Shaping a nanobody against a DUF4352 protein

The target is a DUF4352 domain-containing protein from Amycolatopsis, and the site is a mostly loop-built surface mixing hydrophobic and acidic side chains.

Target sequence: MARQSVDTQQVTLTGTDAGGTSPTAEGDIVDTGGTVFLLVSNTGASPATVTVQSQATYYGLDVEDLAVSVPAGATRAIGPLITEPFGFPASDANYKRAFVDYTGTVADLKRSVLSLT

Starting nanobody: QVQLQESGGGLVQAGGSLRLSCAASGTILSIYNTGWYRQAPGKERELVAGILWFGGKNYADSVKGRFTISRDNAKNTVYLQMNSLKPEDTAVYYCAVDLSEGYYDSGGYLYWGQGTQVTVSS

Predicted structure:
């Protein structure tokens, strides 16, 4: 089973279609950066959780993942997905990319990865 | 000038709860890493819980499931909710903000509050 690599869409003056596509239970691999964010909408009847995995430690202790609830019928913009806490290190094949996990009814979710630059 | 004012310490019986507050002025806590540390007599100061600029949290194993760190950005205040307290939690608790140039594990410039005593009787 494999995570889905999700392309980053640029936000432009002509408008960007940010309607997104549904994730899968395997989750996503996304770009990180100071202008990168995740847009998630939930059209289902139950809340979902979007989790951006942390790769950070602080004073030798693992930093908890970033977990964001997306209530039924809601949309959330999650970011910026700063590389330092969320991106994998240079020793990893996913260098500067982050893992995103979804719980709930993933077919009811739509997500996009967006950047202002 | 950065100032950190801790409050909420005191004497509590084992199994009880306390909520510590760390109100800051002269800096904005939400752009730095902030932690609660404790020091028992004869021991080194240890990180109990941290909250990073992006909202990520970490906890010492000895307090996981019992302590919760949080931040109120509008009040520029970091809290430590301490539940199910044990006598071994007895210590002076310090708030510190990491004013280092990095956003995590930089180790450079911790600015400390004055501390608040927590005493847990059996």
């Amino acid at each position: 089973m494999a995570r889905q690599s999700v392309d980053t869409q640029q936000v432009t003056l002509t408008g960007t279609d940010a309607g997104g596509t549904s994730p899968t239970a395997e989750g996503d691999i996304v770009d990180t950066g100071g202008t990168v964010f995740l847009l998630v909408s939930n059209t289902g009847a139950s809340p979902a959780t979007v989790t951006v995995q942390s790769q950070a430690t602080y004073y030798g202790l693992d930093v908890e993942d970033l977990a964001v609830s997306v209530p039924a019928g809601a949309t959330r913009a999650i970011g910026p997905l700063i590389t330092e806490p969320f991106g994998f290190p240079a020793s990893d094949a996913n260098y500067k990319r982050a893992f995103v996990d979804y719980t709930g009814t993933v077919a009811d979710l739509k997500r996009s990865v967006l950047s202002l630059t | 000038q950065v100032q950190l004012q801790e409050s909420g310490g005191g004497l509590v019986q084992a199994g009880g709860s306390l909520r510590l507050s760390c109100a800051a002025s002269g800096t904005i806590l939400s752009i730095y890493n902030t932690g609660w540390y404790r020091q028992a007599p004869g021991k080194e100061r240890e990180l109990v819980a941290g909250i990073l600029w992006f909202g990520g949290k970490n906890y010492a194993d000895s307090v996981k499931g019992r302590f919760t760190i949080s931040r109120d950005n509008a009040k520029n205040t970091v809290y430590l909710q301490m539940n199910s307290l044990k006598p071994e939690d007895t210590a002076v608790y310090y708030c510190a903000v990491d004013l280092s140039e990095g956003y995590y594990d930089s180790g450079g410039y911790l600015y400390w509050g004055q501390g608040t005593q927590v005493t847990v009787s059996s």

The site comprises target loop residues A56, Y58, Y59, L61 to E64, I82 and E84 to F86, plus strand residue L66. Numbering runs sequentially along each chain, not by an antibody scheme, and residues belong to the binder unless marked as the target's. Every structure and binding outcome here is computed, not measured. Each mutant is made from and compared with the best design so far, the incumbent, which stays until bettered.

Problem. Label Y to S at position 59 as a predicted gain, loss or neutral change in binding.

Solution. A predicted loss. In CDR2, Y59 rests against target E64, and serine is probably too short to do so. The mutant has no reliable pose to confirm this.

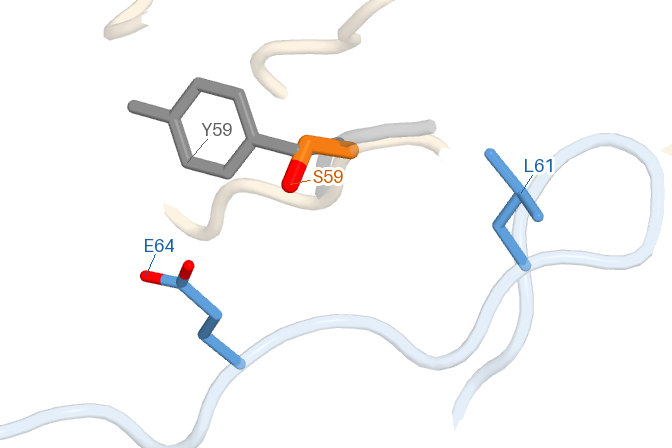
Y to S at position 59 near target L61 and E64, with the old side chain gray, the new one orange and target residues blue. Here and below, any dashes link polar atoms that lie close in one sampled model; the description keeps to bonds found in a majority of the models.

Problem. Report the expected binding outcome of W to M at position 53.

Solution. Likely impaired. W53 in CDR2 lies against target I82. The mutant cannot be placed with confidence, but flexible methionine may be a poor substitute for a broad, rigid ring.

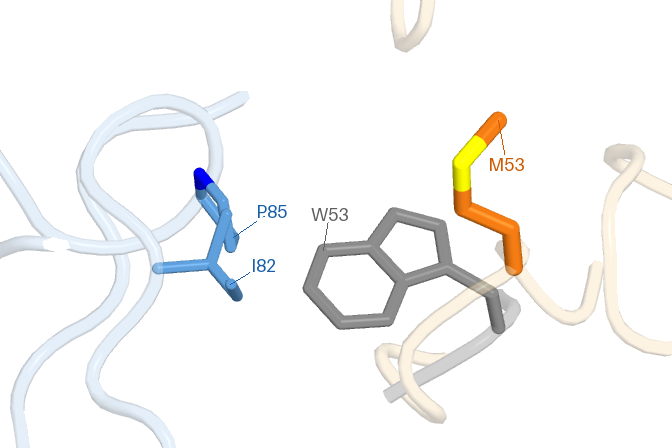
W to M at position 53, with target I82 and P85.

Problem. True or false: F to L at position 54 with K to Y at position 57 changes predicted binding very little.

Solution. False; predicted binding deteriorates sharply. In CDR2, F54 contacts target P85 and F86, while K57 hydrogen-bonds to target E64, backbone to backbone. No dependable pose emerges, and neither mutation can be blamed alone.

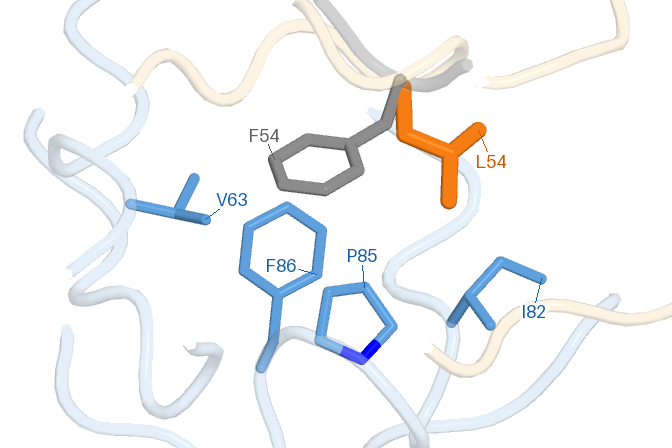
F to L at position 54, overlaid on the earlier pose, with target V63, I82, P85 and F86.

Problem. Would L to T at position 52 with L to F at position 110 be preferred over the incumbent?

Solution. No, the incumbent is predicted to bind far better. L52 in CDR2 meets target Y58 and V63, and L110 in CDR3 meets target Y59. Polar threonine or bulky phenylalanine could spoil this packing, though the mutant's pose is uncertain.

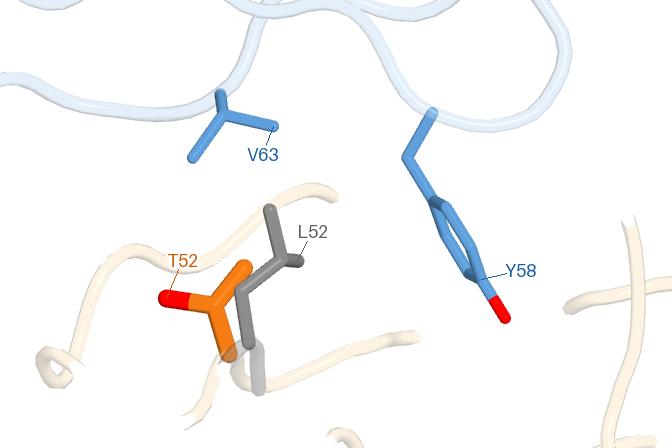
L to T at position 52, with target Y58 and V63.

Problem. Does W to Y at position 53 with F to M at position 54 weaken or strengthen the modelled association?

Solution. It is predicted to weaken it greatly. The original rings cover target I82, P85 and F86. Changing both may disrupt that hydrophobic cover, but the new contacts are unresolved.

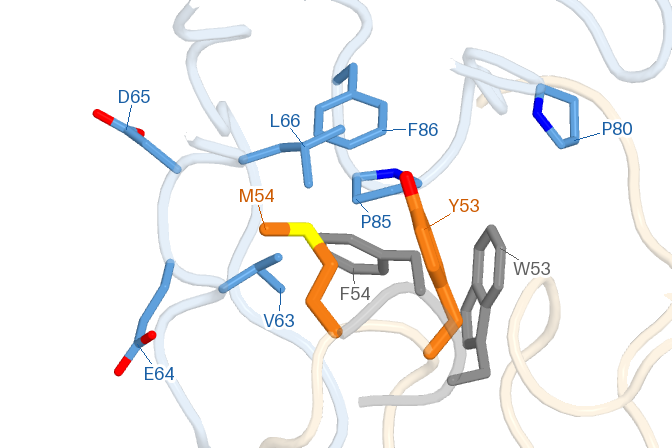
W to Y at position 53 and F to M at position 54, with target residues including V63, L66, P85 and F86.

Problem. Label F to Y at position 54 as a predicted gain, loss or neutral change.

Solution. A predicted gain, and Y54 enters the incumbent. Phenylalanine touches target P85 and F86, whereas tyrosine keeps only P85. The ring survives and acquires a hydroxyl, but the contacts do not explain the improvement.

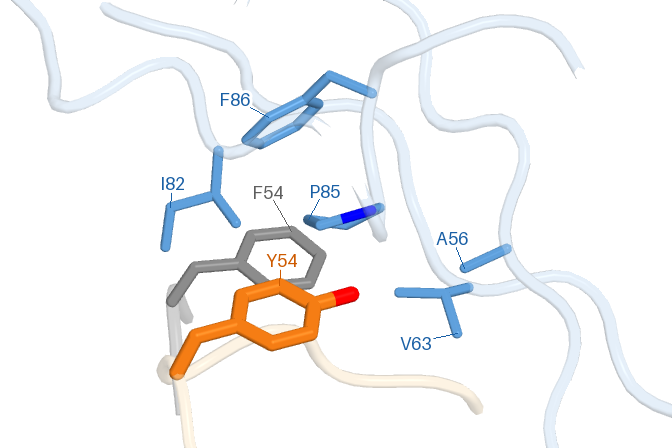
F to Y at position 54, with target V63, I82, P85 and F86.

Problem. Report the expected binding outcome of L to F at position 52.

Solution. Likely much impaired. Leucine fits against target Y58 and V63, while phenylalanine yields no trustworthy pose. Both are hydrophobic, so size or shape seems to matter.

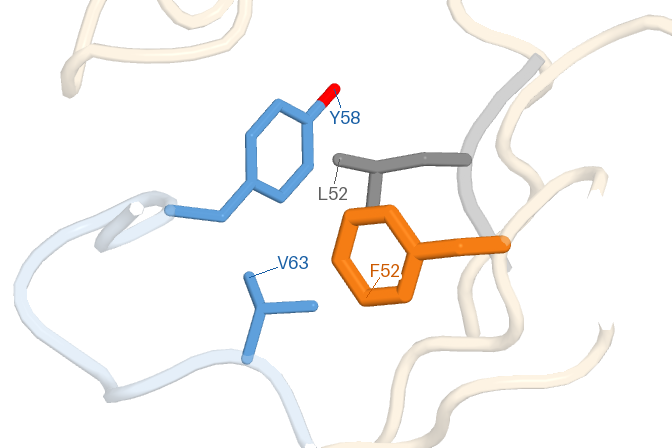
L to F at position 52, with target Y58 and V63.

Problem. True or false: L to I at position 52 with Y to L at position 54 hardly changes predicted binding.

Solution. False; predicted binding falls steeply, and the pose is uncertain. Isoleucine branches differently beside target Y58 and V63, and leucine removes the ring from target P85. Either could be responsible.

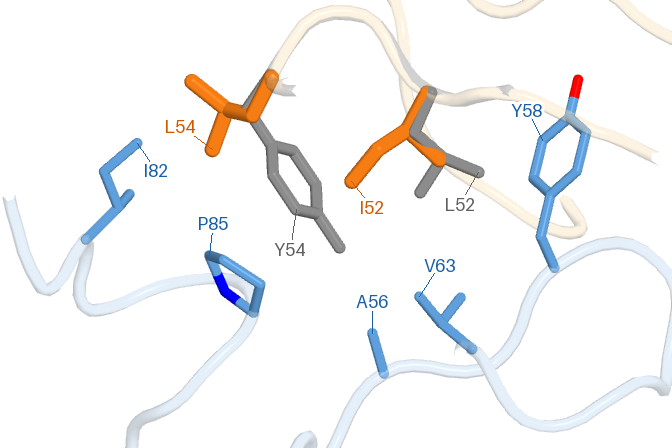
L to I at position 52 and Y to L at position 54, overlaid on the earlier pose, with target Y58, V63, I82 and P85.

Problem. Would G to R at position 56 be preferred for engaging the target?

Solution. No, the incumbent is expected to bind far better. G56 in CDR2 only grazes target V63. Arginine's long, charged side chain may suit that hydrophobic neighbour poorly, although no firm pose shows this.

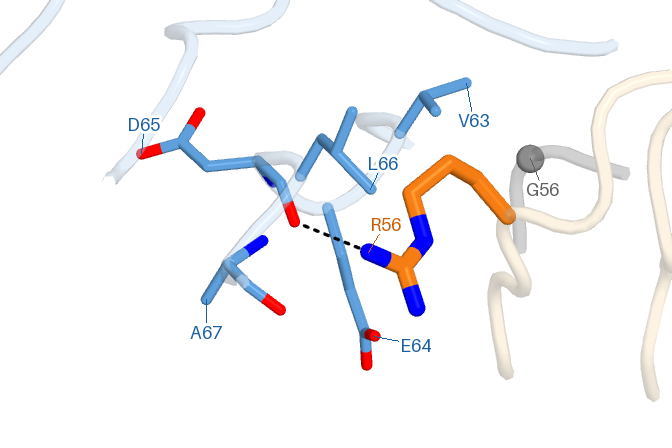
G to R at position 56, with target V63 through A67.

Problem. Does G to A at position 108 weaken or strengthen the modelled association?

Solution. Neither, by prediction, so G108 stays. This CDR3 position makes no lasting target contact with or without the added methyl group.

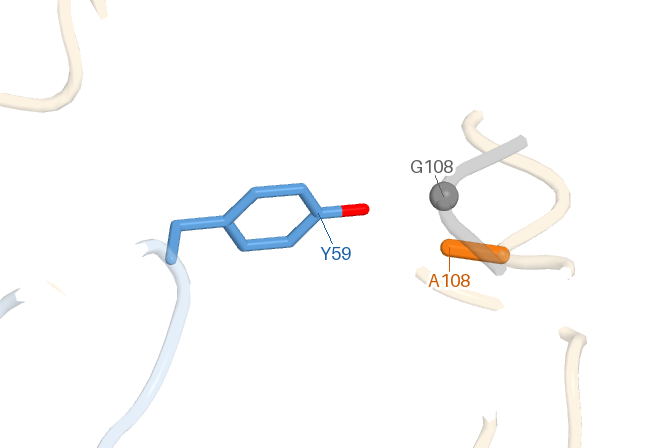
G to A at position 108, with target Y59.

Problem. Label I to R at position 31 with N to A at position 58 as a predicted gain, loss or neutral change.

Solution. A predicted gain, and both mutations are carried forward. Position 31 in CDR1 has no stable target contact either way. In CDR2, alanine gives up asparagine's hydrogen bonds to the backbone of target Y58 and L61 but still touches target L61 and V63. Meanwhile D98 in CDR3 switches its hydrogen bond from target Y58 to target Y59. A small nonpolar residue may suit this hydrophobic patch, but neither mutation is tested alone.

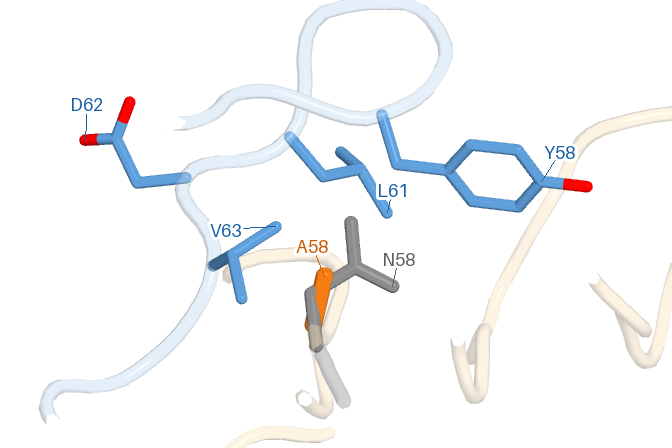
N to A at position 58, with target Y58, L61, D62 and V63.

Problem. Report the expected binding outcome of L to F at position 52 with Y to D at position 103.

Solution. Likely much impaired. F52 keeps target Y58 and V63 and adds target A56 and P85, while position 103 in CDR3 has no steady contact before or after. W53 and Y54 gain contacts too, but binder Y59 leaves target E64, and D98 loses its bond to target Y59. The larger ring may be displacing its neighbours, so extra contacts need not mean a better fit.

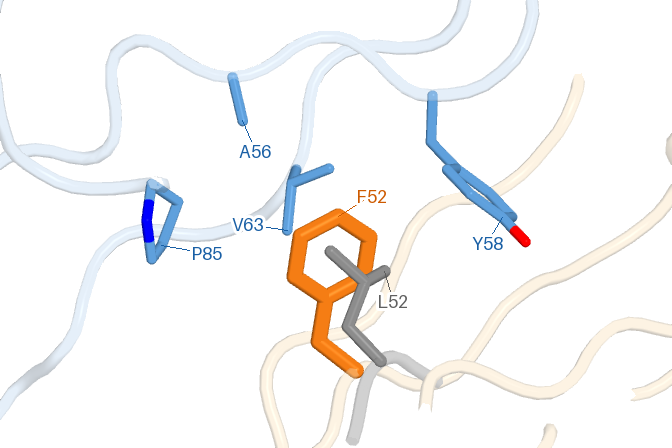
L to F at position 52, with target A56, Y58, V63 and P85.

Problem. True or false: Y to K at position 104 changes predicted binding very little.

Solution. True, and the incumbent stands. Y104 in CDR3 merely brushes target E84, and lysine forms no persistent contact despite its complementary charge.

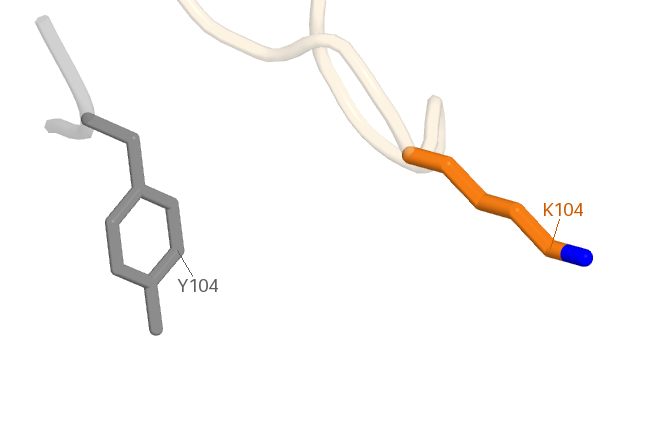
Y to K at position 104, with the old binder overlaid on the new pose and no target residue close enough to draw.

Problem. Would A to F at position 58 with D to Y at position 105 be preferred over the incumbent?

Solution. No, the incumbent is predicted to bind better. F58 retains target L61 and V63 and adds target Y58. In CDR3, however, Y105 loses aspartate's packing against target Y59 and its hydrogen bond to that residue's backbone, and D98 loses its bond there too. These losses may outweigh the added packing.

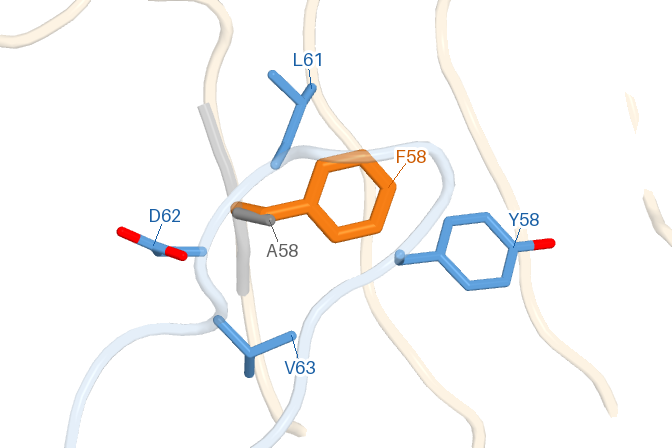
A to F at position 58, with target Y58, L61, D62 and V63.

Problem. Does L to I at position 52 with K to W at position 57 weaken or strengthen the modelled association?

Solution. It is predicted to weaken it greatly. I52 still meets target Y58 and V63, and W57 keeps the backbone bond to target E64. A60 even gains contact with target L61, and D98 a bond to target Y58, so the contacts leave the drop unexplained.

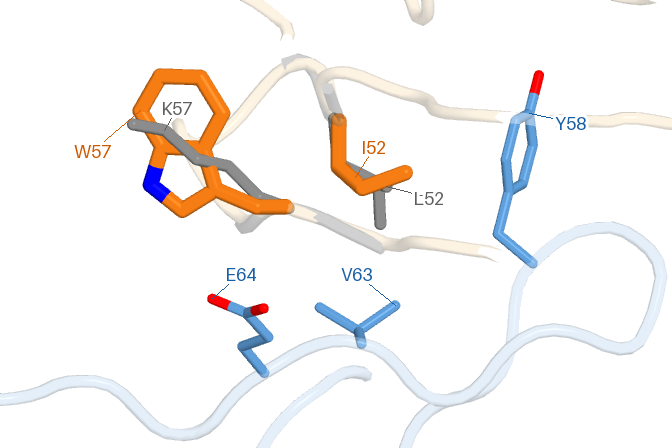
L to I at position 52 and K to W at position 57, with target Y58, V63 and E64.

Problem. Label Y to F at position 54 with A to N at position 58 as a predicted gain, loss or neutral change.

Solution. A large predicted loss. F54 regains target F86, N58 its bonds to the target backbone, and D98 its bond to target Y58, while framework L47 loses contact with target Y58. Only R31 now differs from the start, suggesting that it cannot supply the earlier gains alone.

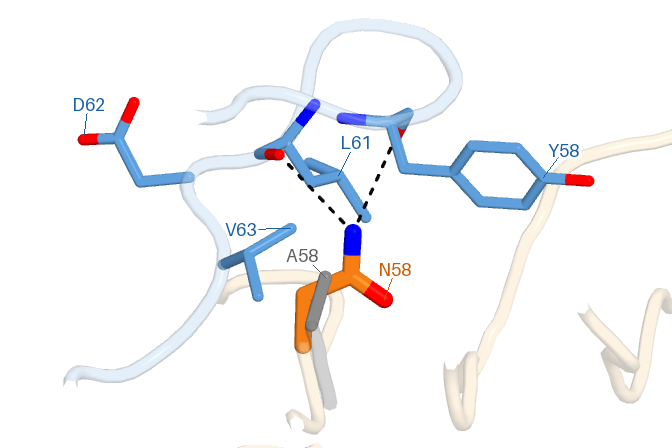
A to N at position 58, with target Y58, L61, D62 and V63.

Problem. Report the expected binding outcome of G to L at position 56.

Solution. Likely much improved, and this mutant becomes the incumbent. Where glycine scarcely reaches target V63, leucine nestles against target V63, L66, P85 and F86. Y54 also gains target E84, and D98 adds a bond to target Y58. Leucine appears to fill a hydrophobic hollow, which would also explain arginine's poor showing.

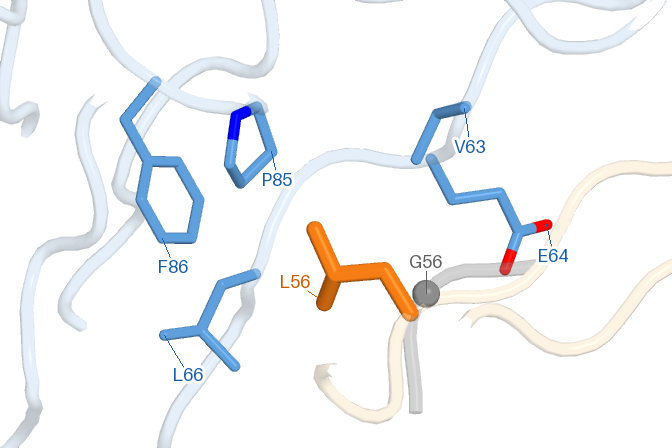
G to L at position 56, with target V63, E64, L66, P85 and F86.

Problem. True or false: Y to F at position 54 alone changes predicted binding very little.

Solution. False; predicted binding deteriorates. Phenylalanine holds target P85 but loses target E84. The hydroxyl may help the ring meet this polar edge, although no hydrogen bond is seen.

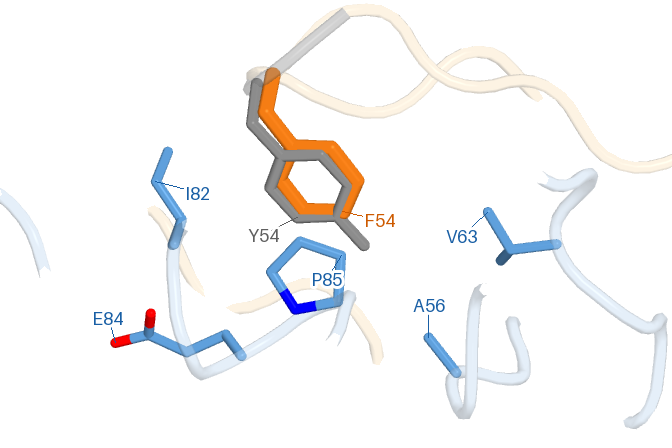
Y to F at position 54, with target V63, I82, E84 and P85.

Problem. Would N to M at position 33 be preferred for engaging the target?

Solution. No, the incumbent is predicted to bind far better. Both side chains at this CDR1 position touch target Y58, but in the mutant Y54 loses target E84. That change does not clearly explain so large a drop.

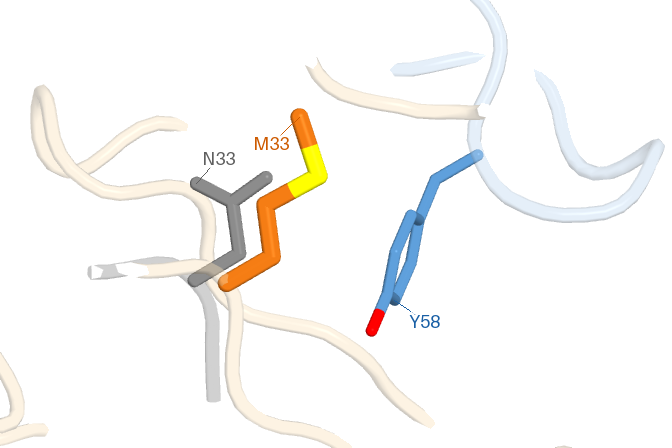
N to M at position 33, with target Y58.

The best design carries I to R at position 31, F to Y at position 54, G to L at position 56 and N to A at position 58. Its interface is confidently modelled, and it is predicted to bind far better than the start.

Final sequence: QVQLQESGGGLVQAGGSLRLSCAASGTILSRYNTGWYRQAPGKERELVAGILWYGLKAYADSVKGRFTISRDNAKNTVYLQMNSLKPEDTAVYYCAVDLSEGYYDSGGYLYWGQGTQVTVSS

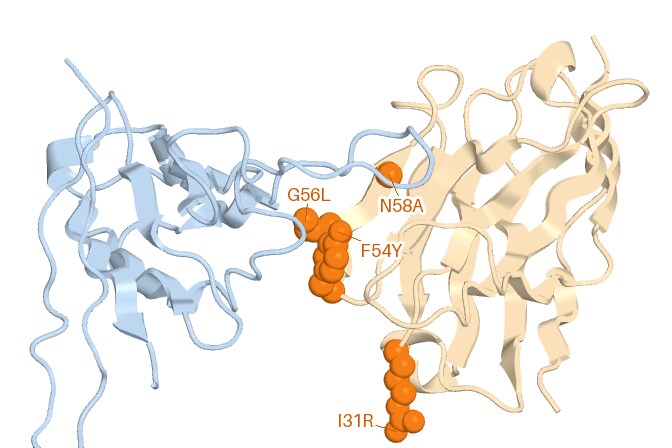
The final complex, with the target pale blue, the binder pale orange and side chains that differ from the start as orange spheres.

The predictions favor an interface carried by CDR2. They most clearly support leucine at position 56, against target V63, L66, P85 and F86, and tyrosine at 54, against target E84 and P85. They also favor keeping L52 on target Y58 and V63, W53 on target I82 and binder Y59 on target E64, beside the backbone bond from K57. Small, nonpolar A58 looks suitable, though it is never tested alone. Around target Y58 and Y59, the best design keeps compact N33, hydrophobic L47 and hydrogen bonds from D98 and the G107 backbone.

The predictions disfavor arginine at 56, phenylalanine at 52, methionine at 33 or 53, and serine at 59. Paired mutations also caution, less directly, against beta-branched residues at 52, losing the ring at 54, aromatics at 57 and replacing D105. The changes tried at peripheral positions 104 and 108 make little predicted difference.